# Editing a helical minibinder against a Planctomycetota response regulatory domain

The starting design was an 83-residue minibinder that laid three helices against a response regulatory domain-containing protein from Planctomycetota.

Target sequence, possibly one domain of the full protein: MSNTPSESPGKVVFLSGDLMFASRVESAAKRSGLTFQLTGALPDASDASWVIVDLSMFSHLVDELPEHCQQNCPQATIIAYGAHVKTEQLRQARAAGIEHVLTKGQFDQQLPTLF

Starting binder: GRGKKIIQDVKDFLEENAKPHKFYSDSIIEFLEDVYDSSKSDEEAYRRIKKELNALVKFLKKRLGNPTLRALYEFLKKLLASN

The two are predicted to dock like this:
Amino acid sequence: MSNTPSESPGKVVFLSGDLMFASRVESAAKRSGLTFQLTGALPDASDASWVIVDLSMFSHLVDELPEHCQQNCPQATIIAYGAHVKTEQLRQARAAGIEHVLTKGQFDQQLPTLF
Amino acid sequence: GRGKKIIQDVKDFLEENAKPHKFYSDSIIEFLEDVYDSSKSDEEAYRRIKKELNALVKFLKKRLGNPTLRALYEFLKKLLASN
Repeated sequence: MSNTPSESPGKVVFLSGDLMFASRVESAAKRSGLTFQLTGALPDASDASWVIVDLSMFSHLVDELPEHCQQNCPQATIIAYGAHVKTEQLRQARAAGIEHVLTKGQFDQQLPTLF
Repeated sequence: GRGKKIIQDVKDFLEENAKPHKFYSDSIIEFLEDVYDSSKSDEEAYRRIKKELNALVKFLKKRLGNPTLRALYEFLKKLLASN
């Protein structure tokens, strides 16, 4: 603690265009003392502790996301979520190596205690 | 009723003014219609939708550097003030 170059509390990076849901994710992050970033691009914030990708819009980034995060925000936990009927998107995310792949409903249910 | 009217007002704005990001528009509209469909009445939907739009206004207030989000913010503030 005595030699910390930054005392950042960590950051939730949310890759989604769903503004209504983003509002709820931000509220959950703030309740846990985390900052929040809404983005449409692969994260480059080294203090990202959570990277969450909405597969409905950003499934095309899923294959490169784990390596990107390993290089740029290696402390981050990666979560992907998508519609339960979009089984191929969910399978793609798992095949890319994302350990936490959820339906949107599952993610929404976990959100109050996730961080 | 007022619930259908407020949704239509949001739809009309998004169709004219959120041109670059169809995805933003679709997810907002889908959300509001889901609130309507899960409500017992048009009036209950109206009250719930106003609450959700006020929450969105607070979220947008932190992001006014983006012109698209600023335009949405300004529209919603005016809409809610008249409702």

From the binder's first helix, Phe23, Tyr24, Ser27 and Phe31 covered target Gly17 through Met20, plus Met57. In the second, Leu56 met target Leu19 and Met20, while Phe59 lay among target Ala22, Ser23, Glu26, Phe36 and Leu38. Binder Lys62 and Arg63 formed salt bridges with target Glu26, and the third helix brought Leu69 against target Leu19.

All structures and binding effects here were predicted by a model, so experiments might tell a different story. Each mutant was made from, and compared with, the incumbent, meaning the best design up to then. Edits always refer to the binder.

## R63L

Arg63, in the loop after helix 2, paired with target Glu26 and rested against Phe36. R63L was predicted to impair binding and was dropped. The leucine lost both contacts and reached target Leu38, which binder Phe59 stopped touching. A salt bridge had probably been traded for a hydrophobic contact the binder already had.

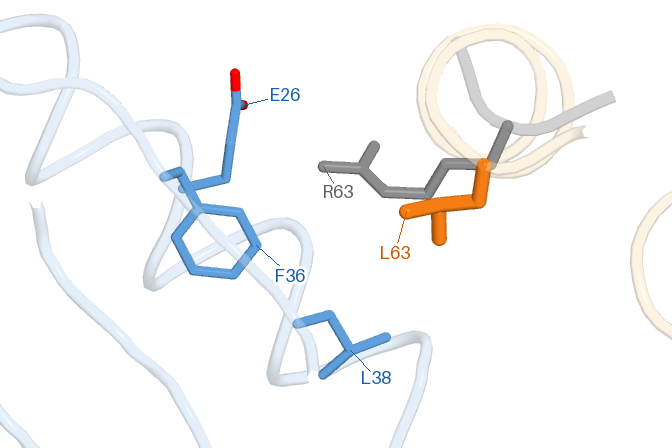
R63L near target Glu26, Phe36 and Leu38, with the old side chain gray, the new one orange and target residues blue. Only one of the repeated predictions is pictured each time, with dashes for its possible hydrogen bonds; the text goes by what most predictions agree on, which may be fewer bonds.

## L56I

Leu56 sat against target Leu19 and Met20. Its isomer isoleucine was predicted to impair binding severely, and no reliable pose emerged. Isoleucine branches closer to the backbone, so this hydrophobic patch may have required leucine's particular shape.

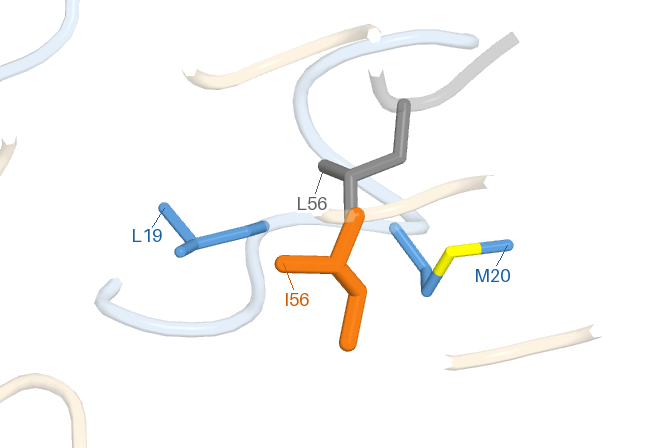
L56I beside target Leu19 and Met20.

## A55L, L56R and L72I

Ala55 grazed target Ser23, Leu56 covered target Leu19 and Met20, and Leu72 in helix 3 just reached target Leu19. Together, the edits greatly impaired predicted binding and left the binder's placement uncertain. Arginine's charge against nonpolar side chains was a plausible cause, though it was not tested alone.

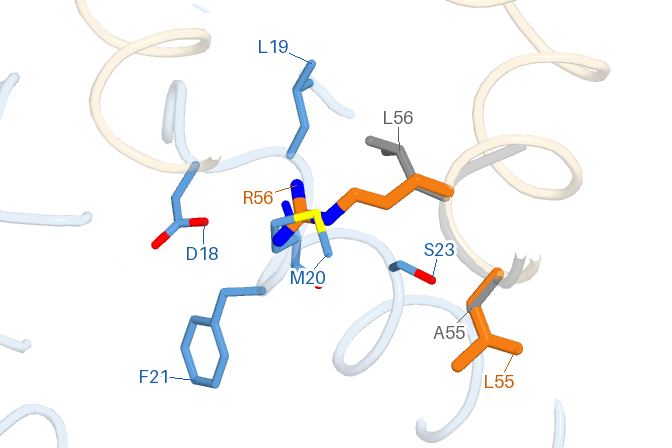
L56R and A55L laid onto the earlier pose, near target Leu19, Met20 and Ser23.

## Y24L, F59I and K62R

Tyr24 contacted target Gly17 and Leu19, Phe59 spanned the target's helix and neighboring strand, and Lys62 paired with target Glu26 near Lys30. This mutant was predicted to impair binding sharply, with no dependable pose. K62R preserved the charge, so losing two aromatic rings seemed the likelier explanation.

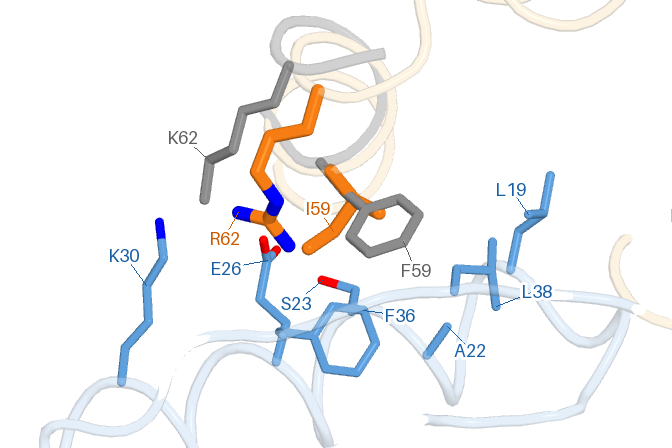
F59I and K62R laid onto the earlier pose, near target Glu26, Lys30, Phe36 and Leu38.

## S27P

Ser27 in helix 1 touched Asp18 in a target loop. S27P was predicted to improve binding, and this mutant replaced the starting design as the incumbent. Proline kept that contact and added target Met57. Although proline often disrupts helices, its ring here apparently supplied useful nonpolar surface.

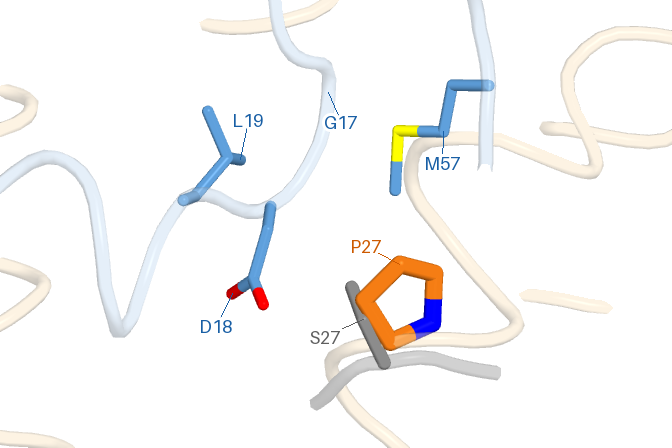
S27P with target Gly17, Asp18, Leu19 and Met57.

## F23P

Phe23, one turn earlier, lay over target Gly17 and Met57. Proline here was predicted to impair binding heavily. It only brushed Met57, while binder Tyr24 lost target Gly17 and binder Arg63 lost target Phe36. Glycine leaves backbone accessible to a flat ring, and proline was probably too short to cover it.

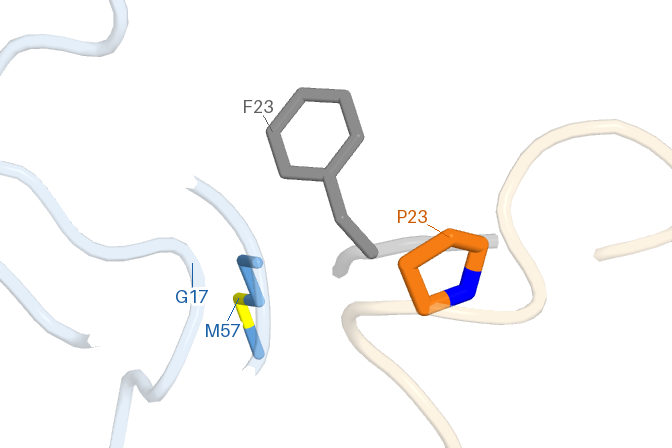
F23P beside target Gly17 and Met57.

## F59Y

Phe59 nestled among target Ala22, Ser23, Glu26, Phe36 and Leu38. F59Y added just a hydroxyl, yet was predicted to impair binding drastically. No trustworthy pose remained to explain why, but the hydroxyl may have lacked room or a hydrogen-bond partner.

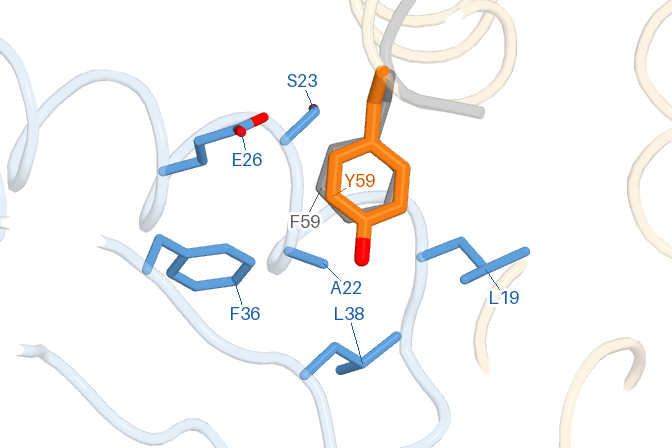
F59Y among target Ala22, Ser23, Glu26, Phe36 and Leu38.

## Y24Q and F59E

These edits replaced the ring on target Gly17 and Leu19 and the ring beside target Glu26 and Phe36. Predicted binding was badly impaired, and the complex could not be modelled with confidence. Both edits removed aromatic surface, and the new glutamate may also have been repelled by target Glu26.

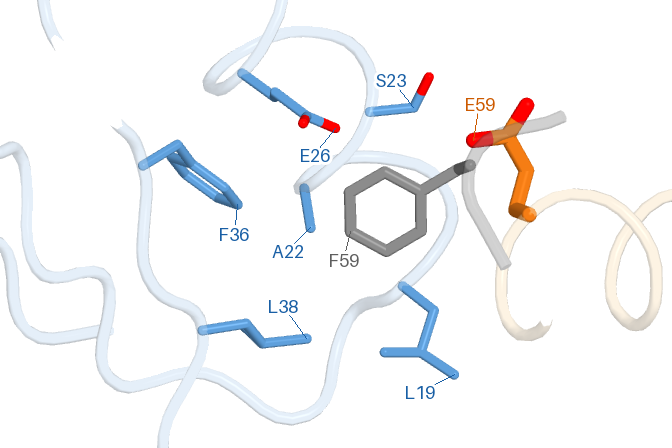
F59E near target Ala22, Glu26, Phe36 and Leu38.

## F59T

Phe59 reached from target Ala22 and Ser23 across to Phe36 and Leu38. Threonine in its place was predicted to impair binding greatly, leaving no settled pose. A small, polar, beta-branched side chain presumably could not fill that space.

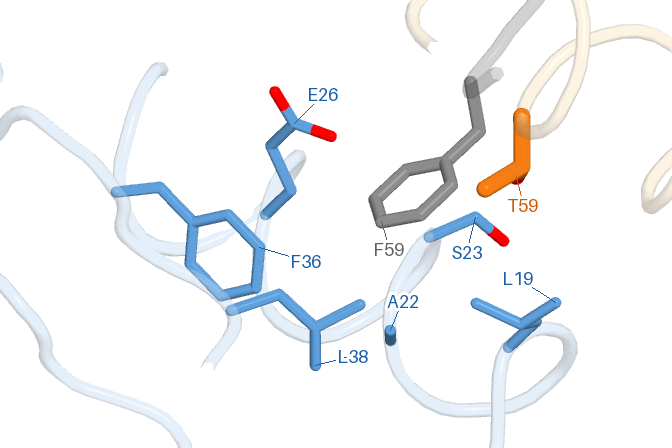
F59T facing target Ala22, Ser23, Phe36 and Leu38.

## L56Q and F59M

Leu56 met target Leu19 and Met20, one turn from where Phe59 met target Ala22 and Phe36. A large impairment of binding was predicted for the pair, without a reliable pose. Glutamine's polarity, methionine's flexibility in place of a rigid ring, or both could have been responsible.

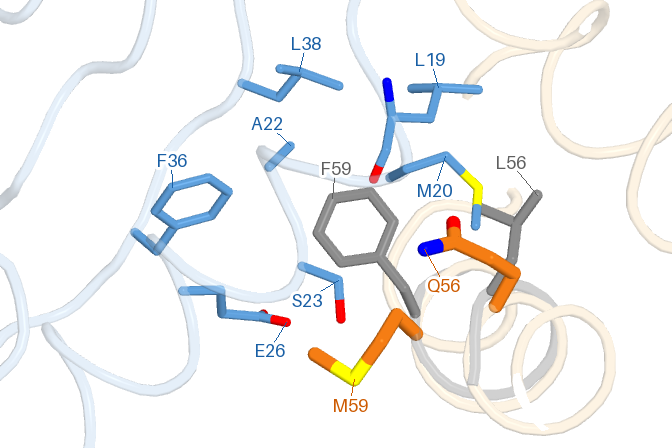
F59M and L56Q laid onto the earlier pose, near target Leu19, Met20, Phe36 and Leu38.

## P20Q, F31S and G65E

Phe31 leaned on target Met20, whereas binder Pro20 in helix 1 and Gly65 in a loop made no consistent target contact. The combination was predicted to improve binding and joined S27P in the incumbent.

Ser31 still touched target Met20, and binder Leu32 and Glu52 now reached it too, although binder Arg63 lost target Phe36. The new Gln20 and Glu65 found no steady partners. Removing the bulky ring may have let neighbors close around the methionine, but the other edits could have helped through the binder's fold.

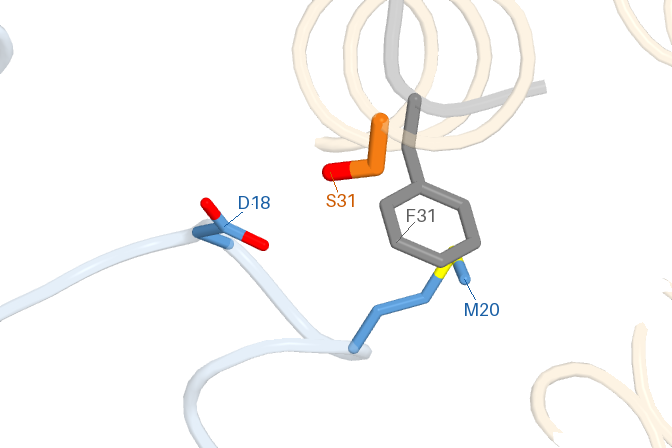
F31S beside target Asp18 and Met20.

## Y24F, L60K and L69F

All three original residues bordered target Leu19: Tyr24 and Leu69 directly, Leu60 in helix 2 only lightly. Tyr24 also met target Gly17. The edits were predicted to impair binding severely, and the docking became uncertain. A lost hydroxyl, an added charge or extra bulk could each have disturbed this cluster.

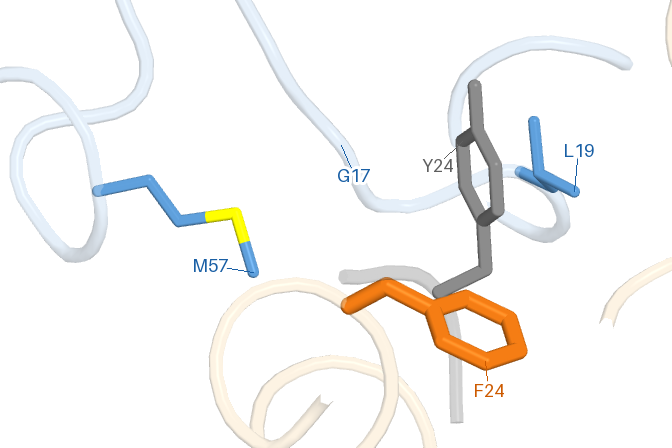
Y24F with target Gly17, Leu19 and Met57.

## I28L and A55I

Ile28 in helix 1 skimmed target Leu19 and Met20, and Ala55 in helix 2 skimmed target Ser23. Changing both was predicted to improve binding, so both edits entered the incumbent.

Leu28 settled against target Met20, Ile55 stayed at the fringe of target Ser23, and binder Arg63 regained target Phe36. Leucine's more distant branch point may have suited the methionine better, though neither edit was isolated.

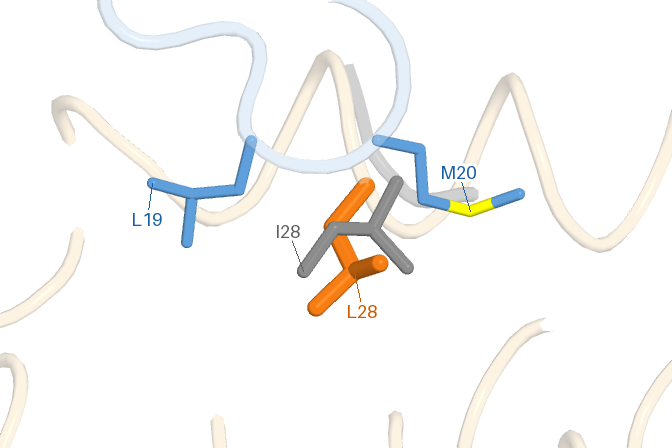
I28L next to target Leu19 and Met20.

## L28V and F59H

Leu28 now contacted target Met20, and Phe59 still lay between the target's helix and strand. These edits strongly impaired predicted binding and yielded no credible pose. Valine may have fallen short of the methionine, while histidine offered a smaller, more polar ring to a largely nonpolar site.

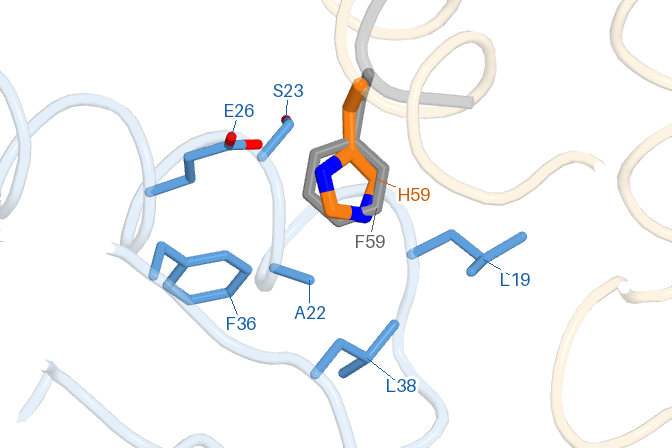
F59H among target Ala22, Glu26, Phe36 and Leu38.

## Y24L, L56K and L72V

Tyr24 covered target Gly17 and Leu19; by now Leu56 pressed only on that leucine, which Leu72 grazed. The mutant was predicted to impair binding greatly and could not be placed reliably. Smaller side chains and a new charge probably spoiled the nonpolar enclosure of target Leu19.

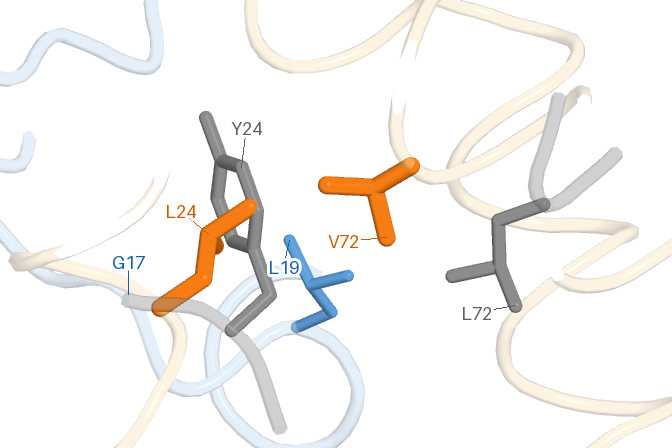
Y24L and L72V near target Gly17 and Leu19.

## E52F, F59Y and L69Q

Glu52 in helix 2 touched target Met20, Phe59 occupied the site by target Phe36, and Leu69 met target Leu19. The prediction was for severely impaired binding, with an unresolved pose. F59Y had been very damaging alone and may have sufficed here, so little could be concluded about its companions.

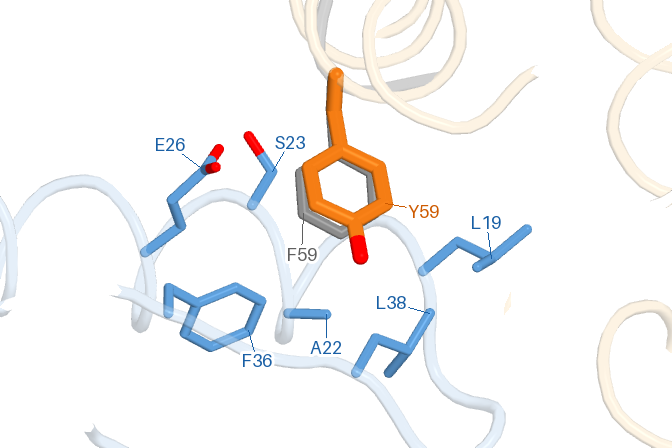
F59Y laid onto the earlier pose, near target Ala22, Glu26, Phe36 and Leu38.

## K62E, R63E and L72Q

Lys62 and Arg63 both paired with target Glu26, the former near target Lys30 and the latter against target Phe36. Leu72 lightly touched target Leu19. The edits were predicted to impair binding, and the incumbent stood.

Glu62 gained a salt bridge with target Lys30, but both new glutamates sat near the negative target Glu26, and Glu63 lacked the target Phe36 contact. Gln72 remained marginal. Elsewhere, binder Phe23 gained target Gly40, Pro27 gained target Gly17, and Leu32 lost target Met20. Repulsion plausibly outweighed the gains, although L72Q may also have contributed.

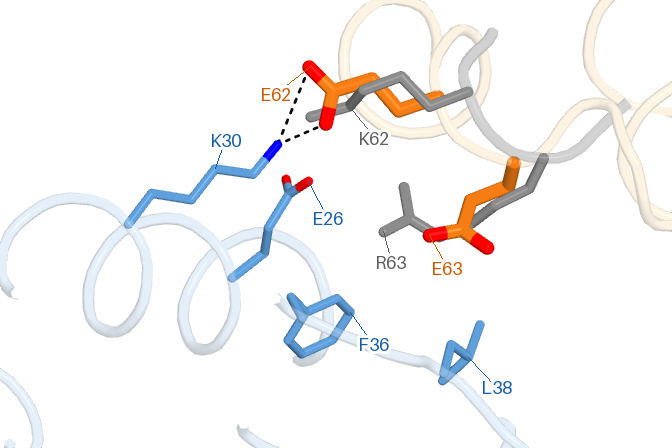
R63E and K62E with target Glu26, Lys30, Phe36 and Leu38.

## The final design: P20Q, S27P, I28L, F31S, A55I and G65E

The best design was the incumbent established by I28L and A55I. Its accumulated edits were predicted to improve binding greatly over the start, with a confidently modelled interface.

Final binder: GRGKKIIQDVKDFLEENAKQHKFYSDPLIESLEDVYDSSKSDEEAYRRIKKELNILVKFLKKRLENPTLRALYEFLKKLLASN

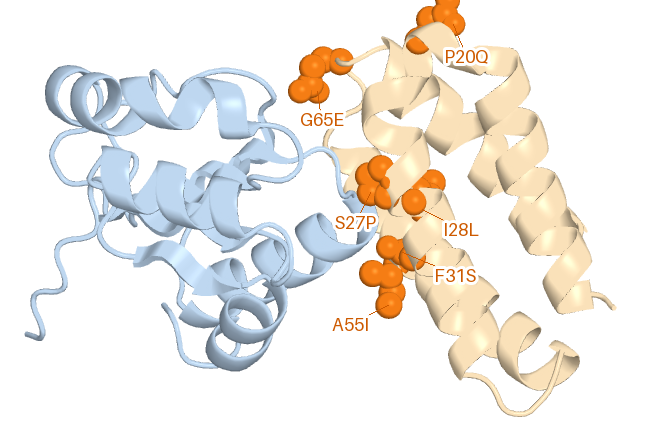
The final complex, with the target pale blue, the binder pale orange and side chains that differ from the start as orange spheres.

## What this target wanted

The predictions favored phenylalanine at binder position 59, between the target's helix and strand, and at 23, where it finally covered target Ser16, Gly17, Met57 and Phe58. They preferred proline to serine at 27 and leucine to isoleucine at 56.

Binder Tyr24 and Leu69 joined Leu56 around target Leu19, while binder Leu28, Ser31, Leu32 and Glu52 surrounded target Met20. Apart from Leu56, none of these was edited alone, so their individual preferences were less certain. Positive side chains at binder positions 62 and 63 suited target Glu26, with the clearer evidence for Arg63.

The predictions argued against replacing binder Phe59, even with tyrosine, putting proline at 23, introducing polar or charged residues around target Leu19, and facing target Glu26 with acids.